Mutational analysis of a minibinder against 7,8-dihydroneopterin aldolase

A protein surface that mixes charged, polar and greasy groups sets a binder a difficult task: to cover the nonpolar atoms without stripping the polar ones of water and leaving them unpaired. The site considered here, on 7,8-dihydroneopterin aldolase from Porphyromonas, is such a surface. It comprises a short helix bearing glutamate, glutamine and two valines, neighboring aromatic residues, and a proline-containing loop. The binder is a 66-residue helical protein. All structures and all effects on binding described here are the output of structure prediction, and none has been measured at the bench.

Target sequence: MQIHPEQTISLTDLEFYSFHGVLEQERVVGAHYLVSLSVSGSFEDAMRNDSIEDTVNYAELHRIAQEEMASPSDLLEHVVYRILARIGDMDSRKQIKEATVSITKKAPPIASFQGSGASFTATAVF

Starting binder sequence: QINYAEDPPAADRLAEQLLDHAIYAGADKSPEERLRRLRELADFFGLPEAGYQKARRALEEWFAEQ

Folding the sequences together gives this model.
């Protein structure tokens, strides 16, 4: 068996109530947000050895998203940038080749049946 | 600046957002403080009285379910 040399860890649709935006209403009242992130890289040693030291801890990824979503910004682009930067900084073993972060501000009421909000997504290569 | 009295869909969205604020941003506050803040924000952003009353009733129902 040969394992593909790149693997991915993902957190999908993390929910936050946050205060990002340029409008006073957004900053004072807040909104619901969804954050999805993934990190791709080399985790084969974790797969073989069952060792937490050989992987990127998704609890730490969650904490980064939580802390950055709790710090208001004018632009979702900047929040995505801050999360990507911290993902790179936490990777002391340089296991992460690339990371993707997507943030969606859910806007009520819904113009359509599902009412998805405004999203920004970016990928960093390390 | 939105004139909410002349834009019912926007007023409905603001009422829902103020309710969400009272529930999620006010989680460490007493019910009385959350109701007071709801009134203050409704006045500050110019939410029509009907929208405020709808949000207030929804918030009180949410309290009763806790």
């Amino acid at each position: 068996m040969q394992i593909h040399p790149e693997q991915t860890i993902s957190l999908t649709d993390l929910e936050f109530y946050s205060f990002h935006g340029v409008l006073e209403q957004e900053r004072v009242v807040g909104a619901h947000y969804l954050v999805s992130l993934s990190v791709s890289g080399s985790f084969e040693d974790a797969m073989r050895n069952d060792s937490i030291e050989d992987t990127v801890n998704y609890a730490e990824l969650h904490r980064i998203a939580q802390e950055e979503m709790a710090s208001p910004s004018d632009l979702l682009e900047h929040v995505v940038y801050r999360i990507l930067a911290r993902i790179g900084d936490m990777d002391s073993r340089k296991q992460i080749k690339e990371a993707t972060v997507s943030i969606t501000k859910k806007a009520p009421p819904i113009a359509s049946f599902q009412g998805s909000g405004a999203s920004f997504t970016a990928t960093a290569v390390f | 600046q939105i004139n909410y009295a002349e834009d019912p869909p926007a007023a409905d969205r603001l009422a829902e957002q103020l309710l969400d604020h009272a529930i999620y941003a006010g989680a460490d506050k007493s019910p009385e403080e959350r109701l007071r803040r709801l009134r203050e924000l409704a006045d500050f952003f110019g939410l029509p009285e009907a929208g405020y009353q709808k949000a207030r009733r929804a918030l009180e129902e949410w309290f009763a379910e806790q």

In the starting model, the binder's first helix runs across the site. Its Leu14, Gln17 and Leu18 meet the target's Gln25 and Val29, while its Asp20, His21, Tyr24 and Ala25 lie around the target's Tyr17, Phe19 and His32. From the second helix, Phe44 and Phe45 rest against the target helix, and Tyr4, in the opening loop, hydrogen-bonds to the target's Gln25. Each round mutates the running best, initially this design, and is judged against it. All mutations are in the binder.

The first round introduces F45D, which is computed to be strongly unfavorable. Phe45 lies against the target's Glu24, Gln25, Val28 and Val29, whereas the aspartate variant cannot be placed on the target with confidence. Losing the ring presumably uncovers the two valines, and the new carboxylate would sit near the like charge of Glu24. The starting design is retained.

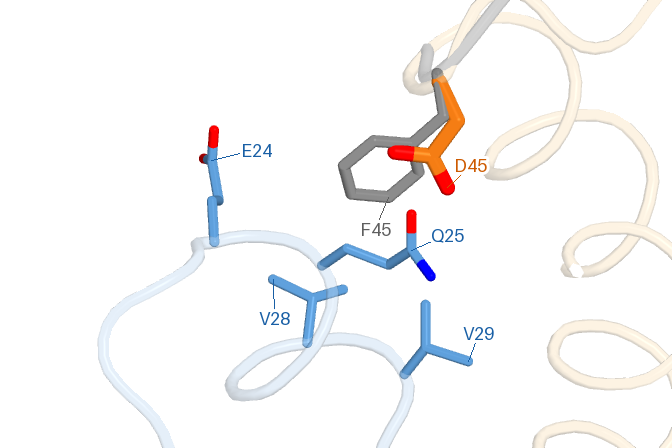
F45D overlaid on the earlier design's pose beside target Glu24, Gln25, Val28 and Val29, with the old side chain in gray, the new one in orange and target residues in blue. Throughout, dashed lines are the polar contacts of just the one model drawn; the text counts only contacts that most of the models share.

With L14R, in round 2, the binder is predicted to bind far worse. Leu14 of the first helix packs against the target's Gln25, and arginine in its place yields no reliable complex. Although glutamine is polar, its methylene groups offer a surface for nonpolar packing, and a long, charged side chain is probably costly to confine there. The mutation is discarded.

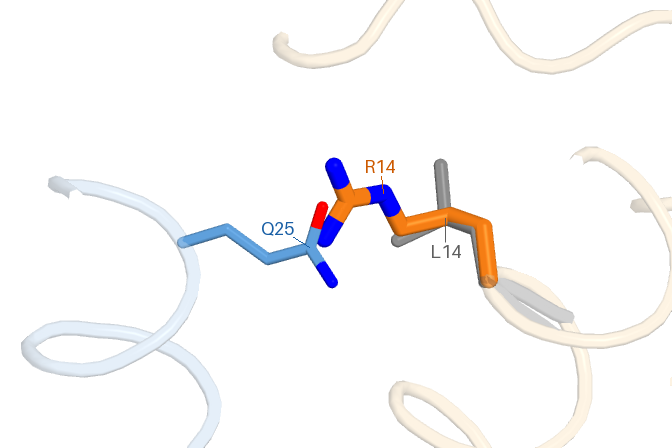
L14R superimposed on the earlier pose, next to target Gln25.

Round 3 tests L18W, and the variant comes out far behind in the prediction. Leu18, one helical turn beyond Leu14, contacts the target's Val29. Tryptophan preserves the hydrophobic character, yet the binding mode becomes uncertain, which suggests that the indole is too large for the space. Leucine stays.

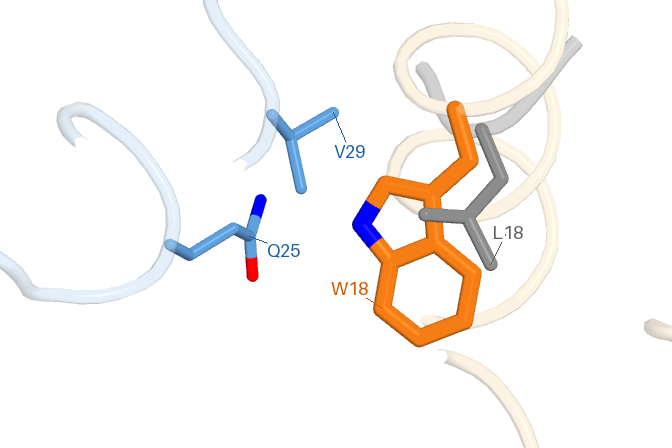
L18W set onto the earlier pose, with target Gln25 and Val29.

L14F, the mutation of round 4, is predicted to be beneficial. Where leucine reaches only the target's Gln25, phenylalanine touches Val29 as well. The likely advantage is a broader, uncharged face that spans neighboring turns of the target helix. This variant becomes the running best.

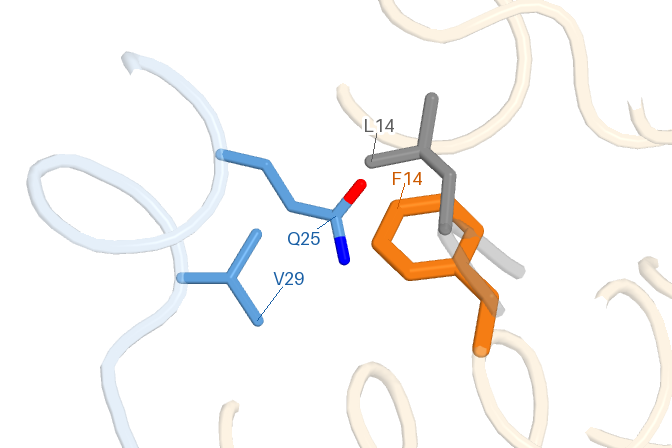
L14F alongside target Gln25 and Val29.

Round 5 combines A5S, F14Y and D20Y, and scores far below the running best in predicted binding. Beforehand, Ala5 has no persistent target contact, Phe14 covers the target's Gln25 and Val29, and Asp20 leans on its His32. Afterward there is no dependable pose to inspect. Burying the hydroxyl of Tyr14 could be costly, but the three mutations cannot be separated, and none is kept.

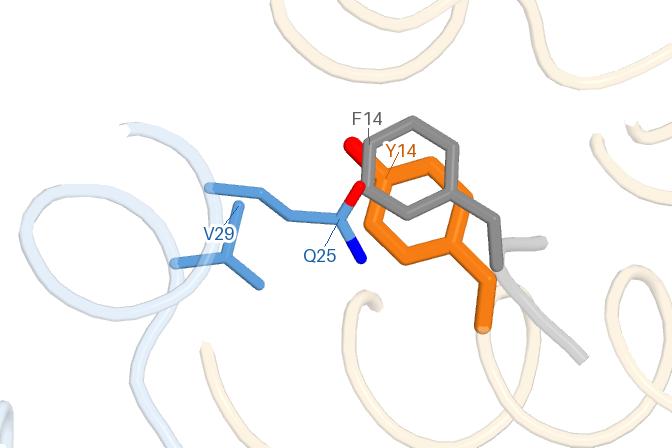
F14Y with target Gln25 and Val29.

The set of Y4N, H21V and A25M in round 6 is predicted to be highly deleterious. Each alters a contact residue: Tyr4 hydrogen-bonds to the target's Gln25, His21 makes a backbone hydrogen bond with its Tyr17 and touches Val29, and Ala25 sits against its Tyr17 and Phe19. The variant has no well-defined placement. Lost polar contacts and crowding by methionine are both plausible causes, and the set is dropped.

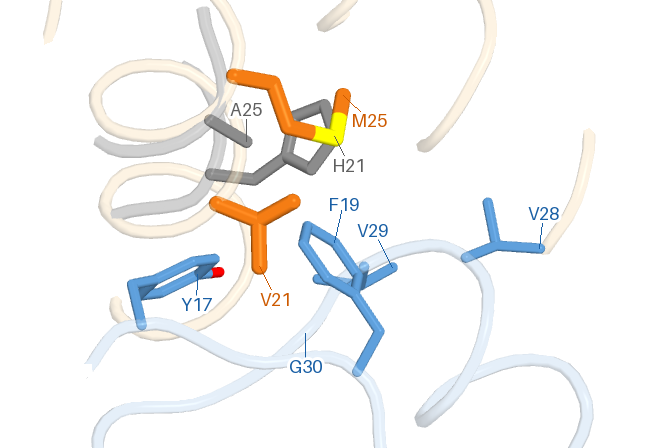
H21V and A25M overlaid on the earlier pose, among target Tyr17, Phe19, Val28, Val29 and Gly30.

In round 7, Q17N, D20Y and A25S together are predicted to be neutral. Asn17 keeps the hydrogen bond that Gln17 makes to the backbone of the target's Ala107, and trades the one to Gln25 for a backbone hydrogen bond with the target's Tyr17. Tyr20 packs against that same tyrosine, whereas Asp20 rests on His32, and Ser25 only grazes the target rings that alanine contacts. Gains and losses may cancel. The running best is unchanged, although the result shows that D20Y, also present in round 5, can be accommodated.

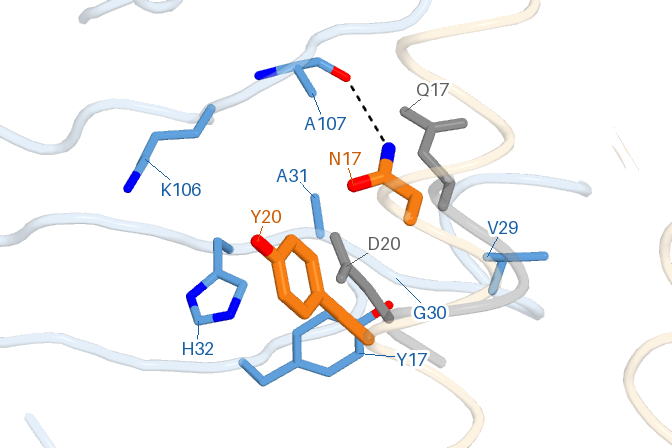
Q17N and D20Y near target Tyr17, Val29, His32, Lys106 and Ala107.

Round 8 makes the mutation F45T, and predicted binding is much worse. The phenylalanine's packing across the target's Glu24, Gln25, Val28 and Val29 gives way to a complex too uncertain to interpret. Because threonine is uncharged, repulsion cannot account for both this result and that of F45D. The simpler inference is that neither small, polar residue replaces the ring's nonpolar surface. Phe45 is retained.

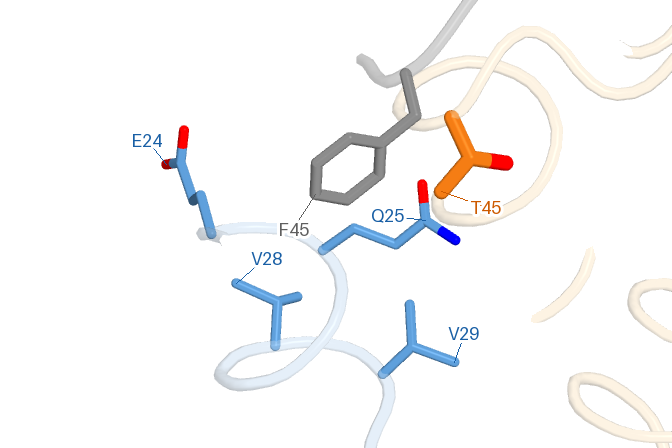
F45T beside target Glu24, Gln25, Val28 and Val29.

R57S, in round 9, comes out about level in the prediction. Position 57 is in the binder's third helix, where neither arginine nor serine maintains contact with the target, so little effect is to be expected. The mutation is not adopted.

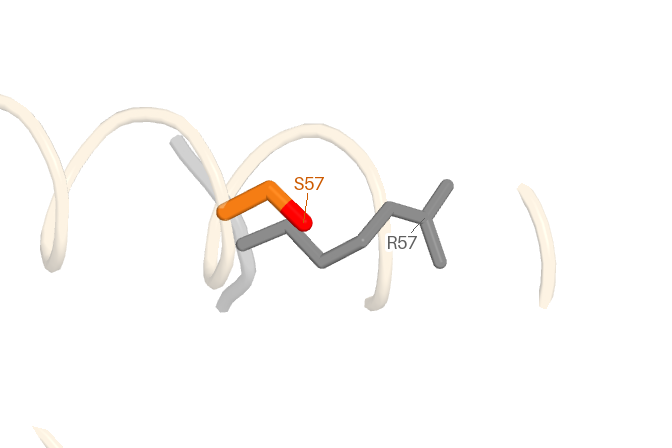
R57S, with no target residue near enough to be drawn.

Round 10 brings together D7P, F14R and F44V, a combination computed to be very unfavorable. In the running best, Asp7 brushes the target's Ala111, Phe14 covers Gln25 and Val29, and Phe44 rests on Glu24. The variant finds no convincing pose. Arginine at position 14 is a reasonable suspect given round 2, but the proline and valine may also contribute. All three are discarded.

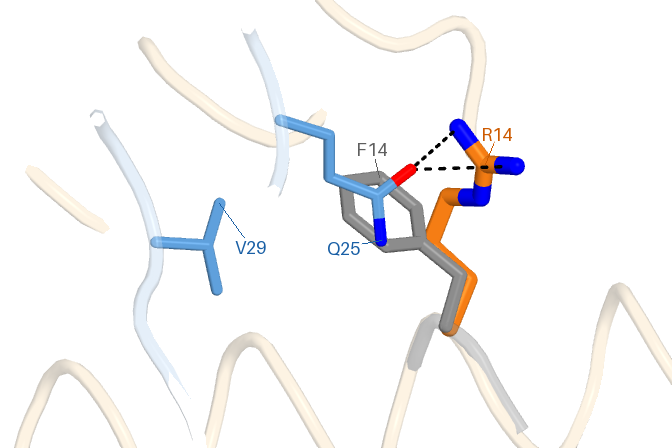
F14R next to target Gln25 and Val29.

For P9A, in round 11, the computed effect is neutral. Neither proline nor alanine at this point, early in the first helix, holds a lasting target contact. Elsewhere, the hydrogen bond from the binder's Tyr4 to the target's Gln25 disappears without evident cost, suggesting that it contributes little. Proline remains.

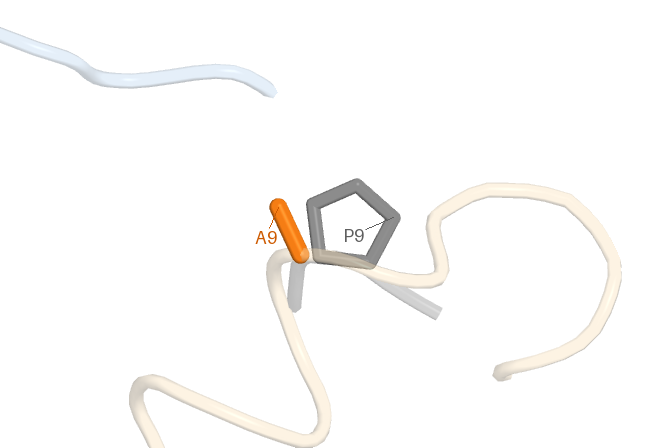
P9A, shown without target residues because none lies close enough.

L18D follows in round 12 and scores far below the running best in the prediction. The contact of Leu18 with the target's Val29 is lost along with any trustworthy pose. Aspartate would bring a charge against a hydrocarbon side chain, with no compensation for the water it sheds. Taken with L18W, this implies that the position selects for both size and nonpolar character, and leucine is again kept.

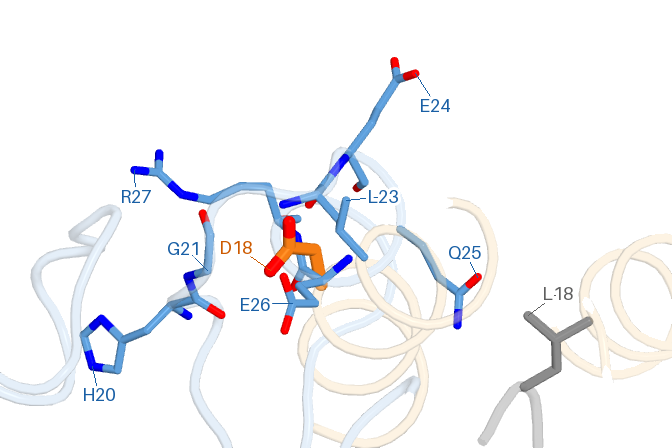
L18D superimposed on the earlier pose, near target Leu23, Glu24, Gln25, Glu26 and Arg27.

Round 13 applies L18F, D20W and H21V, and the resulting design is predicted to bind much worse. Leu18 and His21 both contact the target's Val29, His21 also has its backbone hydrogen bond with the target's Tyr17, and Asp20 touches His32. No credible complex emerges once they are replaced. Bulk at position 18 would fit the result for tryptophan, and H21V also features in round 6, but neither explanation is isolated. The set is rejected.

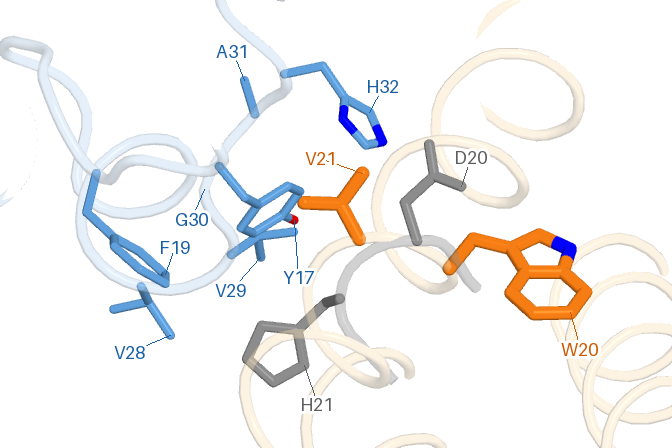
H21V and D20W laid over the earlier pose, with target Tyr17, Phe19, Val29 and His32.

A25M alone, in round 14, is predicted to be deleterious, though less severely than the round 6 set that includes it. Methionine packs against the target's Tyr17 and Phe19 just as alanine does, so the contacts do not explain the decline. A long, flexible side chain may fit awkwardly where a methyl group suffices. Ala25 stays.

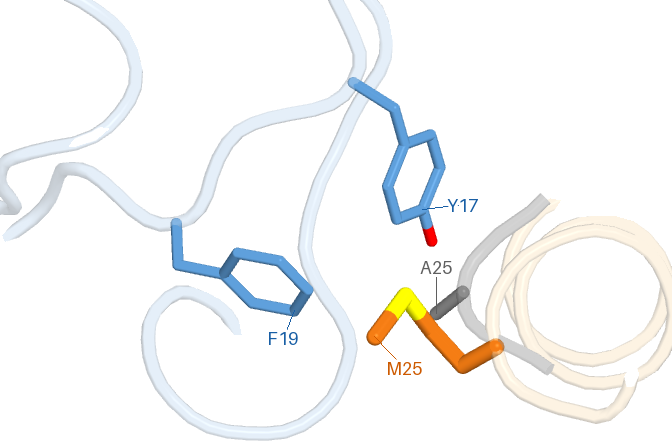
A25M against target Tyr17 and Phe19.

Round 15 joins Y4L, R13K and R37V, and predicted binding is essentially unchanged. Leu4 gives up the hydrogen bond to the target's Gln25, Val37 loses arginine's faint contact with Val28, and the binder's Ala25 no longer packs on the target's Phe19. Meanwhile Lys13 rests on the target's Ala107 and hydrogen-bonds to the backbone of Pro108, where arginine only skims the loop from Ile110 to Phe113. These changes may offset one another or may all be minor. None is carried forward.

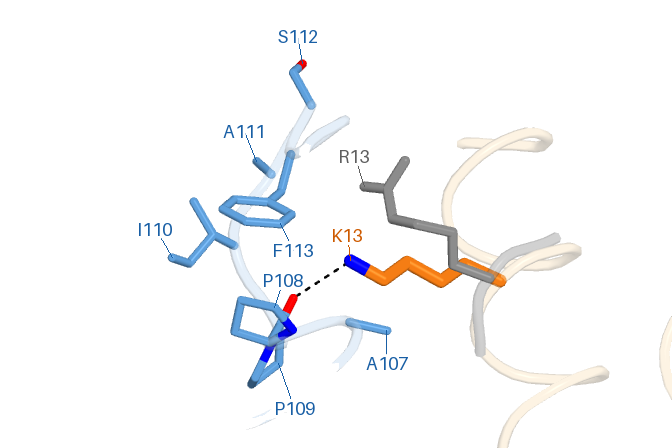
R13K beside the target loop from Ala107 to Phe113.

Round 16 introduces F44R, which is computed to be favorable. Phe44 merely packs against the target's Glu24, whereas arginine forms a salt bridge with it. The gain probably comes from giving the carboxylate a complementary charge while keeping a long aliphatic stem for packing. The variant, carrying Phe14 and Arg44, becomes the running best.

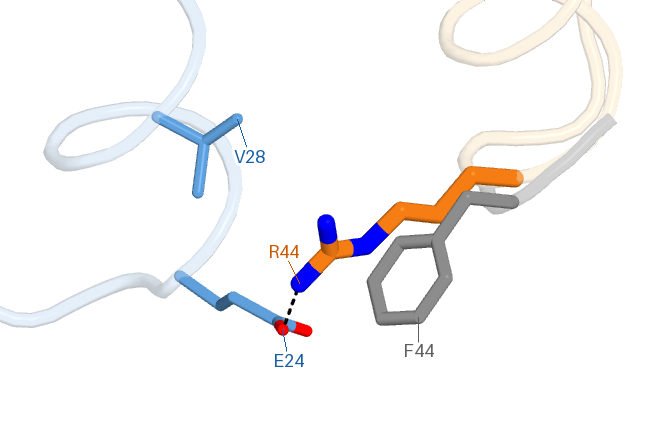
F44R with target Glu24 and Val28.

Q17N, made on its own in round 17, comes out ahead in the prediction. Both amides hydrogen-bond to the backbone of the target's Ala107, and the differences appear elsewhere. The binder's Asp7 now packs on the target's Ala111, and its Pro9 on Ser112 and Gln114, while its Asp20 loses both packing and a hydrogen bond with His32. Keeping the Ala107 bond with a shorter side chain may draw this end of the binder toward the target loop. Asn17 joins the running best.

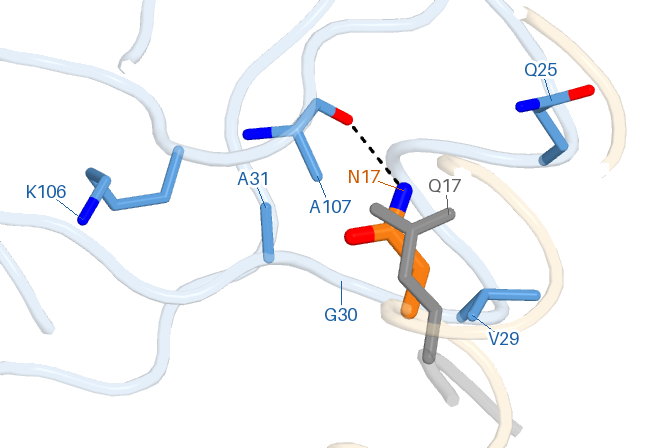
Q17N among target Gln25, Val29, Gly30, Ala31, Lys106 and Ala107.

In round 18, F14L, R57S and E65Q are jointly predicted to bind better. The restored Leu14 packs on the target's Gln25 but no longer reaches Val29, and the binder's Leu41 also loses contact with that valine. Positions 57 and 65 stay clear of the target before and after. Elsewhere, the binder's Asp7 gains packing and a hydrogen bond with the target's Ser112, and Asp20 returns to His32. No single mutation can be credited, and the contacts do not clearly account for the gain. The advantage of phenylalanine in round 4 may depend on the surrounding sequence, or its loss may be outweighed here. All three mutations are kept.

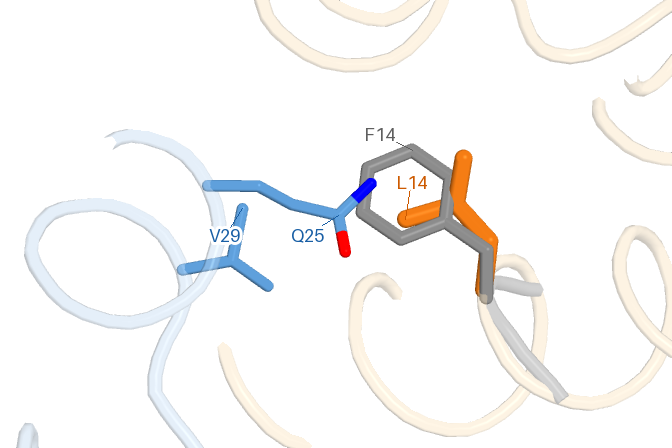
F14L alongside target Gln25 and Val29.

The design from round 18 is the best overall. It differs from the start by Q17N, F44R, R57S and E65Q, has a confidently modelled interface, and is predicted to bind far better.

Final binder sequence: QINYAEDPPAADRLAENLLDHAIYAGADKSPEERLRRLRELADRFGLPEAGYQKARSALEEWFAQQ

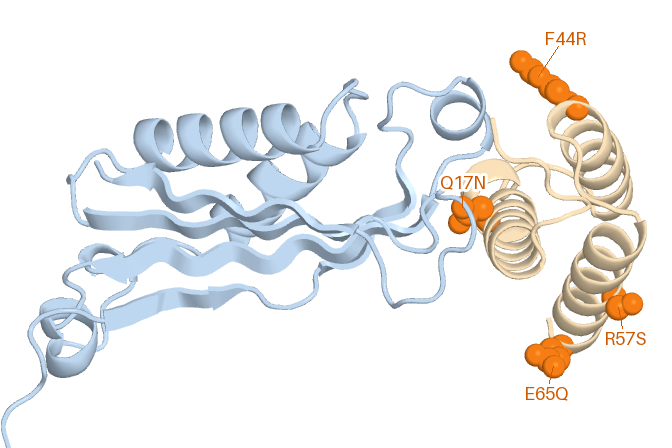
The whole final complex, with the target in pale blue, the binder in pale orange and the side chains that differ from the start as orange spheres.

For this target, the predictions favor nonpolar coverage of the helix bearing Gln25, Val28 and Val29, bordered by matched polar contacts. In the binder, that means a large hydrophobic side chain such as phenylalanine at position 45, leucine at 18, and leucine or phenylalanine at 14. Arginine is preferred to phenylalanine at 44, opposite the target's Glu24. At 17, the short amide of asparagine bonds to the backbone of the target's Ala107, and in the final model the binder's Ile2, Asp7, Pro9 and Arg13 engage the same loop. The binder's Asp20, His21 and Tyr24 cover the region of the target's Tyr17 and His32, although their individual importance is untested, and position 25 appears best kept small. The predictions disfavor charge at 14 or 18, tryptophan at 18, small polar residues at 45 and methionine at 25, and they are comparatively indifferent to position 57 and to the Tyr4 hydrogen bond.